# A nanobody interface on a Myroides carrier domain-containing protein

A helical tyrosine, offering both a ring for packing and a hydroxyl for hydrogen bonding, distinguished the site studied on the target, a carrier domain-containing protein from Myroides.

Target sequence: MQLVRQLEKDFQLSVASDLIFNAQTAEELVVETQFFLEKVAVNTPAKFSSLLYRIDVAEADINNLQAGNLAEYLEQVTFLVLKREFQKVYIRNTL

Starting nanobody (VHH): QVQLQESGGGLVQAGGSLRLSCAASGSTSSIEAVGWYRQAPGKEREFVAGISRRGNTDYADSVKGRFTISRDNDTVYLQMNSLKPEDTAVYYCAASLLIGPWNESLMDYWGQGTQVTVSS

Backbone model:
């Protein structure tokens, strides 16, 4: 699945070269992406920032999130990440 | 981790200026954003101004055009001009390890605060 490969590429380049996604469904991918984002945000915040810039999530979109705590923030960032990664795959397939 | 120390508070007449400093120490390379917050007696703490590692700045509407946030290495400054009695508050600096909105609940480290009093 091209979306999973795009996520793996970006996470491997910014976080860990051996990081593997095992998700086989859309629901599993949301859960797994959020899990990895949470681990990175808590354990290595500098890599979290680098990852978001590599994925190309707009800083304005992140700054405009309406989140009252870390869990809500990570949930919303997960959807921004998946949206942007999907757009990259879509653009590559239409050009 | 990270320690934050505010300085530069004090008493000033309305129309005057003050410059607050927030010196960061410890694991400062992990700081993604620094913000200033203020709390007047009997009021909720509110966002004043913030600056990200990449230099993006944000301001509360009530201080736009009067306050300027800036950064020099591990020290963040808040230049406060045209001060009004309603600017009287304890001012806190706070640091976040993640980029994001300026919600105080997302800030990871807080300073002790510095009193700013603007007399009429």
């Amino acid at each position: 699945m091209q979306l999973v490969r795009q996520l793996e590429k970006d996470f491997q380049l910014s976080v860990a070269s051996d990081l593997i996604f095992n998700a086989q469904t859309a629901e599993e991918l949301v859960v797994e992406t959020q899990f990895f984002l949470e681990k990175v945000a808590v354990n290595t915040p500098a890599k979290f920032s680098s990852l978001l810039y590599r994925i190309d999530v707009a800083e304005a979109d992140i700054n405009n999130l309406q989140a009252g705590n870390l869990a809500e923030y990570l949930e919303q960032v997960t959807f921004l990440v998946l949206k942007r990664e999907f757009q990259k795959v879509y653009i590559r397939n239409t050009l | 981790q990270v320690q934050l120390q505010e300085s530069g508070g004090g008493l000033v007449q309305a129309g005057g200026s003050l410059r607050l400093s927030c010196a960061a120490s410890g694991s400062t390379s992990s700081i993604e954003a620094v913000g200033w917050y203020r709390q007047a007696p009997g009021k909720e703490r509110e966002f004043v101004a913030g600056i990200s590692r990449r230099g993006n700045t944000d301001y509360a509407d009530s201080v736009k055009g009067r306050f300027t946030i800036s950064r020099d290495n591990d020290t963040v400054y808040l230049q406060m001009n045209s001060l009004k009695p309603e600017d009287t508050a304890v001012y806190y600096c706070a640091a976040s390890l993640l980029i994001g909105p300026w919600n105080e609940s997302l800030m990871d480290y807080w300073g002790q605060g510095t009193q700013v009093t603007v007399s009429s």

All structures and effects on binding described here were computed, not measured. Numbering runs sequentially along each chain and follows no antibody scheme.

At the start, the binder's CDR3 met that tyrosine, Y73, and stretched from a nonpolar target patch (A41, P45, F48) to the target loop around G68. CDR1 reached target S49, while CDR2 engaged target Y53 and E59. Each variant was made from the best design so far, called the parent.

## CDR3 from the target loop to the helices

The N103T variant was predicted to outperform the starting design. Threonine preserved asparagine's hydrogen bond to the backbone of target A67 and added packing against G68, while binder L106 reached target L70. A hydroxyl paired with a methyl group probably suited this loop, and the edit was kept.

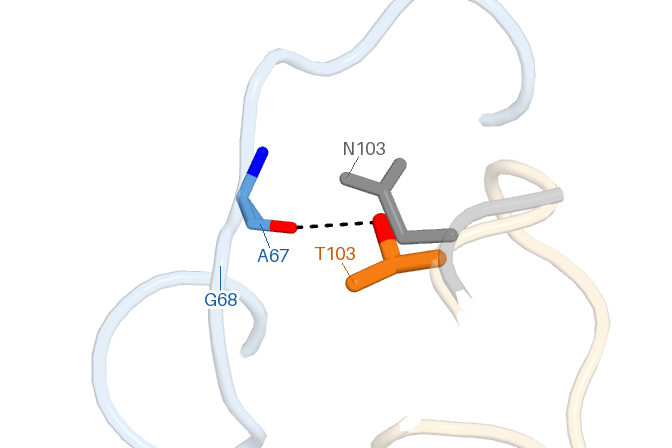
N103T beside target A67 and G68, with the old side chain gray, the new one orange and target residues blue. The close-ups each come from a single predicted structure, whose polar contacts are dashed; a bond that most other predictions lack is treated as absent in the text.

Predicted affinity fell sharply after S105M and L106Y, and both were discarded. Methionine replaced serine's hydrogen bond to the target G68 backbone with packing. Tyrosine stayed against target Y73 and bonded to the A67 and N69 backbones, but lost leucine's contact with L70. Binder L97 and I99 also lost contacts, although I99 and N56 found new ones, suggesting that the added bulk disturbed the wider fit.

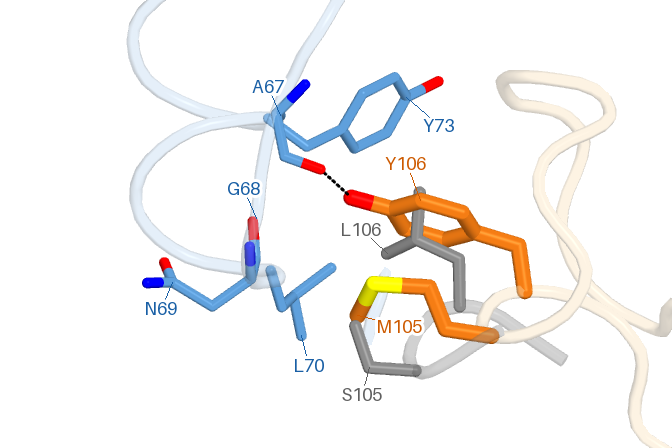
S105M and L106Y with target A67, G68, N69, L70 and Y73.

After S52N and L98W, the binder was expected to hold the target far more loosely than the parent, which was retained. Serine had hydrogen-bonded to target E59, and leucine had rested against A41, P45 and F48. Tryptophan may have been too large there, but the variant could not be placed reliably and neither edit was tested alone.

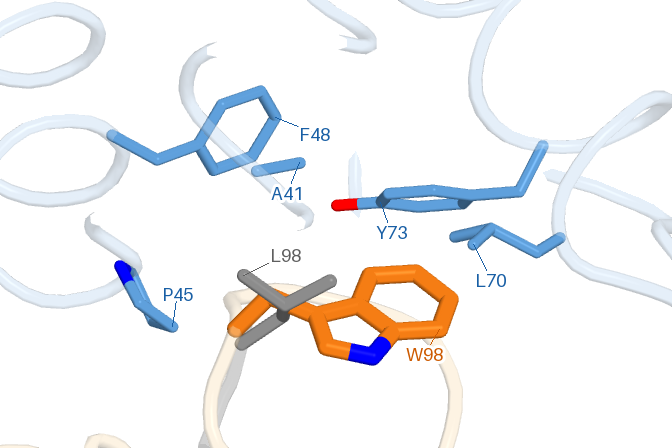
L98W with target A41, P45, F48, L70 and Y73.

Carrying I99P, the binder was predicted to bind more readily. Proline retained isoleucine's contact with target I62 and the backbone hydrogen bond to Y73, but no longer reached L52. The contacts did not explain the gain; proline's ring may have stiffened CDR3 in a useful shape. This variant became the parent.

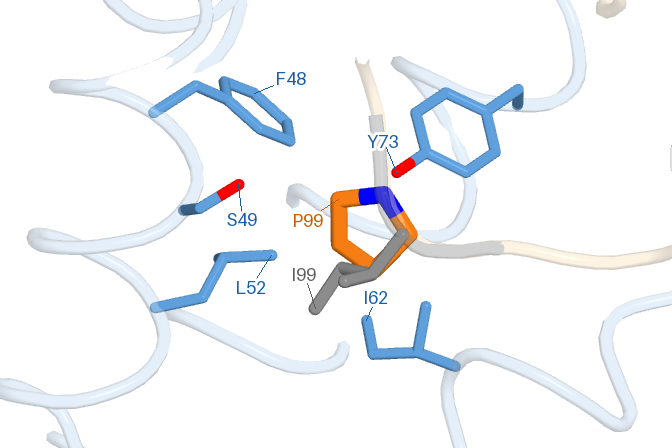
I99P among target F48, S49, L52, I62 and Y73.

The G100S variant was modelled as binding less strongly and was dropped. Both residues only grazed target I62, N63 and Y73, but binder P99 lost its packing against I62 while T103 gained some against target A67. Glycine possibly allowed a backbone turn that serine strained.

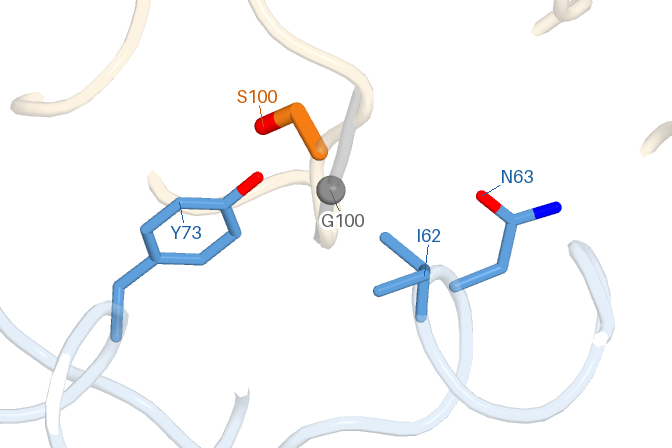
G100S near target I62, N63 and Y73.

S105D left the predicted hold looser and was not kept. Serine's hydrogen bond to the target G68 backbone disappeared, and aspartate merely brushed G68 and N69, perhaps because a carboxylate cannot donate such a bond. Binder P99 and L106 also parted from target I62 and N69, respectively.

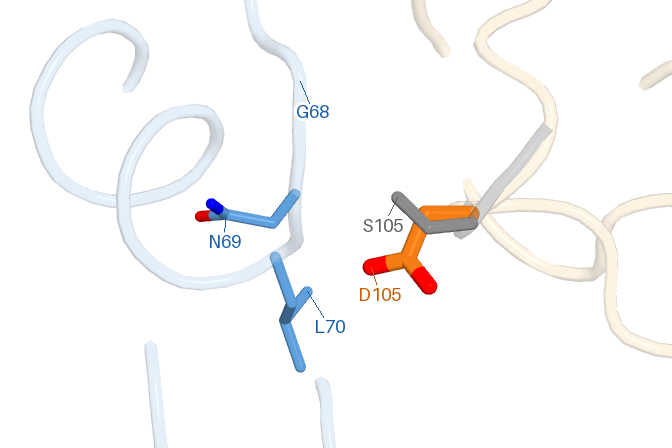
S105D beside target G68, N69 and L70.

## CDR2 and the tip of CDR3

R54M underperformed the parent in the prediction and was set aside. In the parent, this CDR2 arginine formed a salt bridge with target E59. Methionine still lay against the glutamate but offered no complementary charge, the likely cause of the loss.

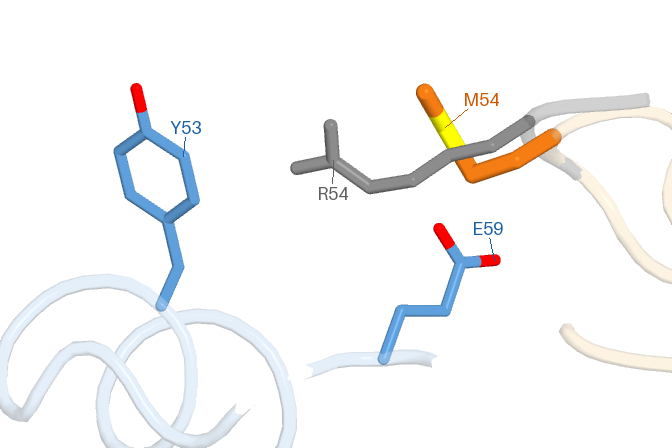
R54M with target Y53 and E59.

Computed affinity was greatly reduced after W102K, so the parent stood. Tryptophan had made no persistent target contact, and lysine scarcely reached target N63. Binder L98 lost its contact with target P45, hinting at an indirect effect on the shape of CDR3.

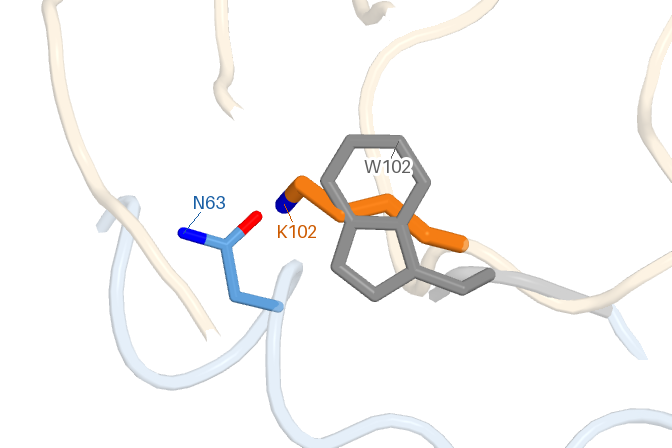
W102K near target N63.

After R54L, the modelled binder held on much more loosely, and arginine stayed. Leucine, like methionine, exchanged the salt bridge to target E59 for simple packing, and binder P99 also lost target I62. A nonpolar side chain again seemed a poor partner for the glutamate.

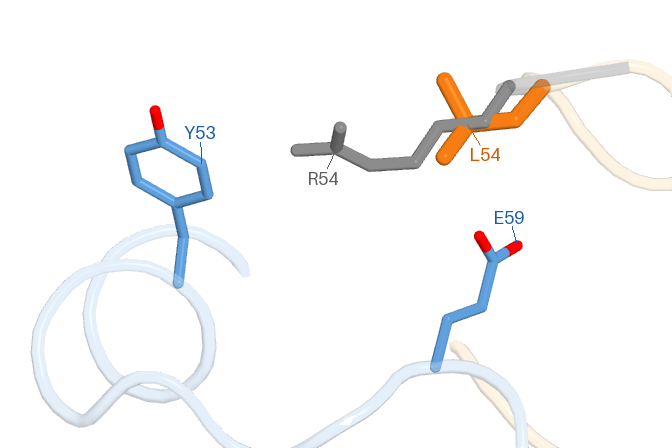
R54L with target Y53 and E59.

With P101F, the binder was expected to bind far less readily, and the variant was rejected. Proline had nestled against target L65 and Y73. No dependable bound structure emerged for phenylalanine, so the cause remained uncertain.

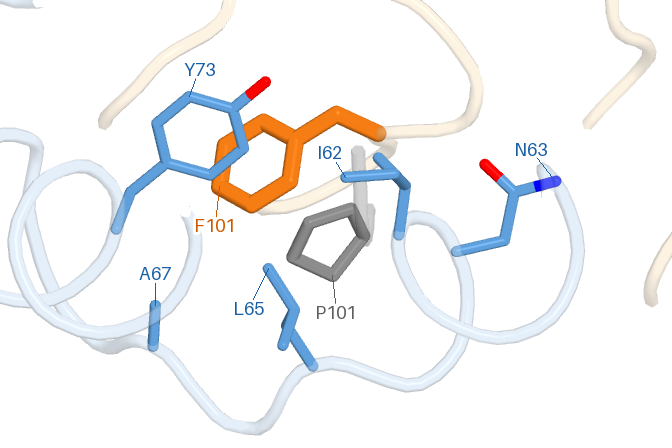
P101F, laid onto the parent's pose, with target I62, N63, L65, A67 and Y73.

The variant combining P101F and W102K was predicted to bind more strongly than the parent. Phenylalanine lay against target N63 instead of proline's L65 and Y73, and lysine, unlike tryptophan, packed and hydrogen-bonded with N64. Packing grew at target S49 and E59, although binder L97 lost target P45, P99 lost I62, and T103 lost its bond to A67. Each edit had been strongly unfavorable alone, so together they probably permitted a different arrangement of CDR3. Both were carried forward.

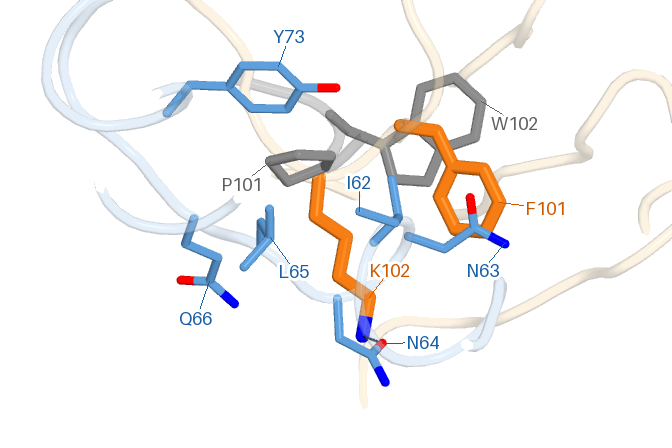
P101F and W102K with target I62, N63, N64, L65, Q66 and Y73.

T103I tightened the predicted hold and was adopted. In the new parent, threonine had bonded to the backbone of target L65 and touched A67; isoleucine instead packed against I62 and Y73. Binder L97 regained target P45, and the F101 and K102 backbones bonded to target N63 as K102 released N64. The rearranged loop apparently put a hydrophobic surface within reach of position 103.

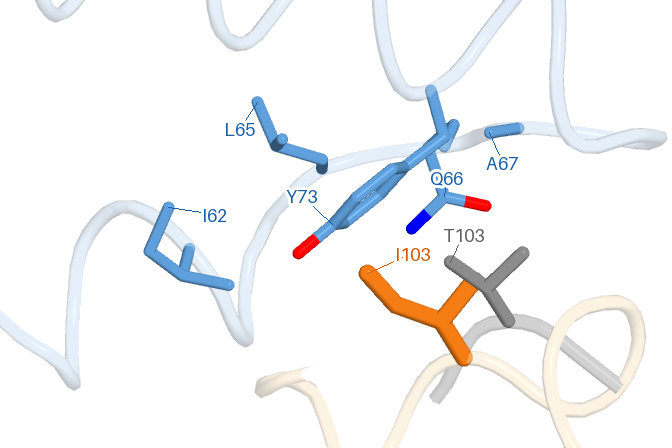
T103I among target I62, L65, Q66, A67 and Y73.

## CDR1, CDR2 and the flanks of CDR3

Together, E32S and R54G were predicted to underperform the parent, and neither was kept. Glutamate had packed and hydrogen-bonded with target S49, which serine hardly reached. Arginine, by now resting against target Y53, gave way to a glycine with no lasting contact. Binder L98 gained target Y73, while I103 lost I62. Shorter reach plausibly mattered, though the two effects could not be separated.

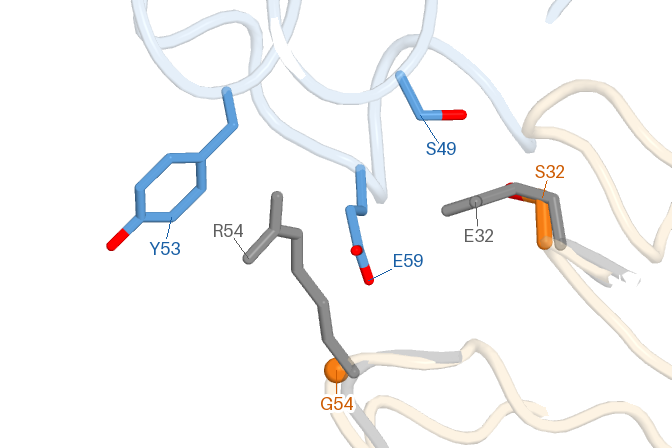
E32S and R54G with target S49, Y53 and E59.

Modelled affinity dropped steeply after L97H, so leucine remained. Both side chains lay against target P45, but binder I103 lost target I62. These small differences did not fully explain the drop; a polar imidazole may have matched the nonpolar proline ring poorly.

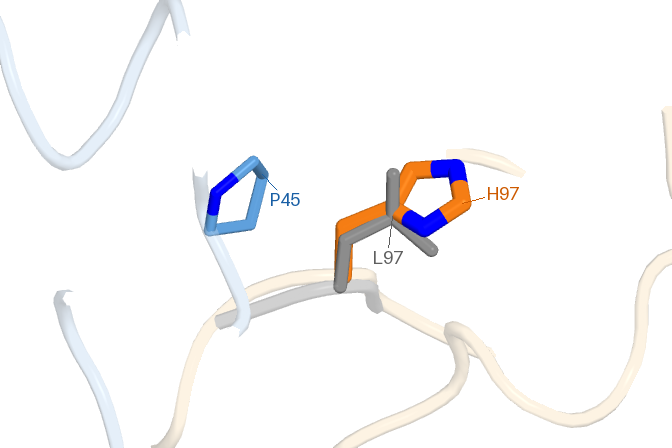
L97H beside target P45.

After L106H, the binder was predicted to grip much more loosely, and the edit was discarded. Leucine had packed against target L70 and Y73, whereas histidine only skimmed L70. The binder shifted, gaining contacts with target A46, Q66 and Y73 through other CDR3 residues but losing CDR1 and CDR2 contacts with S49, Y53 and E59. Leucine thus appeared to act as a hydrophobic anchor.

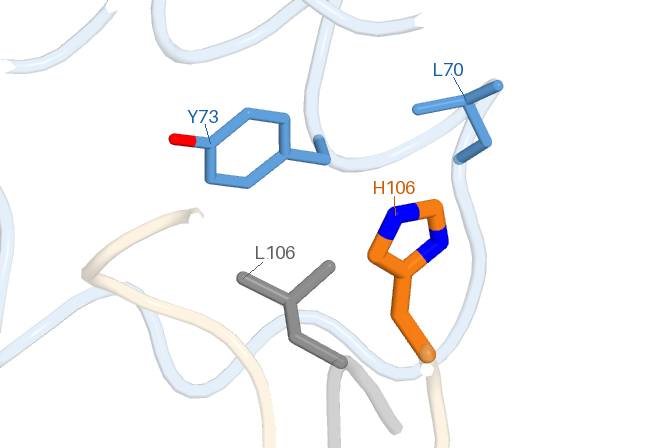
L106H with target L70 and Y73.

The variant bearing F101Q and L106M was computed to bind far less strongly and was not pursued. Glutamine kept phenylalanine's contacts with target N63 and added a side-chain hydrogen bond; methionine kept leucine's L70 and Y73 and added N69. Binder L97 lost target P45, but the contacts otherwise offered no explanation, and neither edit could be singled out.

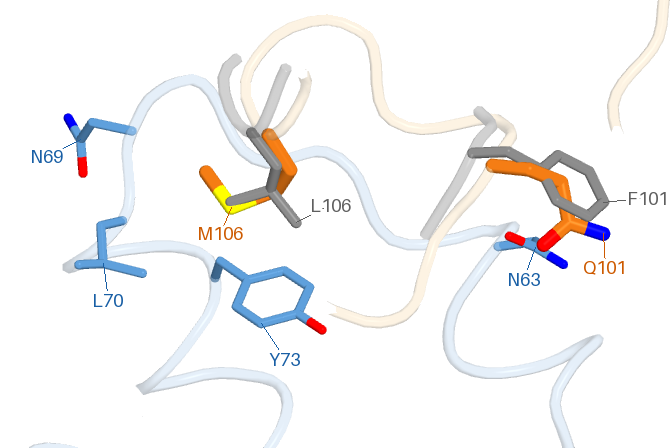
F101Q and L106M with target N63, N69, L70 and Y73.

N56G left the expected hold looser than the parent's and was dropped. Asparagine had packed and hydrogen-bonded with target E59, which glycine barely approached. Binder F101 and K102 also lost their bonds to target N63, and new contacts from I103 and S105 to the target loop apparently did not compensate.

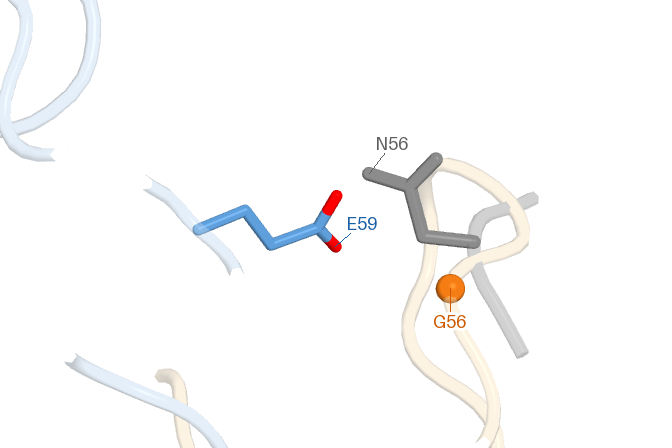
N56G near target E59.

## The assembled interface

The best design overall carried I99P, P101F, W102K and N103I, the last reached by way of threonine. It was predicted to bind far better than the starting nanobody, with a confidently modelled interface.

Final sequence: QVQLQESGGGLVQAGGSLRLSCAASGSTSSIEAVGWYRQAPGKEREFVAGISRRGNTDYADSVKGRFTISRDNDTVYLQMNSLKPEDTAVYYCAASLLPGFKIESLMDYWGQGTQVTVSS

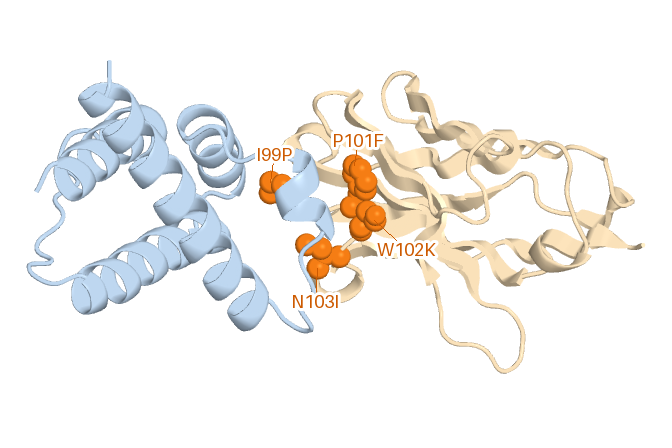
The final complex, with the target pale blue, the binder pale orange and side chains that differ from the start as orange spheres.

The predictions favored aliphatic CDR3 side chains on the target's nonpolar surface: binder L97 against target P45, L98 against A41, P45 and F48, I103 against I62 and Y73, and L106 against L70 and Y73. Between them, they favored proline at 99, glycine at 100, and F101 with K102 as a pair, whose backbones bonded to target N63. Around this core they preferred polar side chains, with binder E32 at target S49, S52 and N56 at E59, R54 near Y53 and E59, and a small hydrogen-bonding S105 at the target loop.

They disfavored histidine at binder positions 97 and 106, aspartate at 105, nonpolar replacements for R54, removal of the N56 side chain, and either half of the F101 and K102 pair without the other.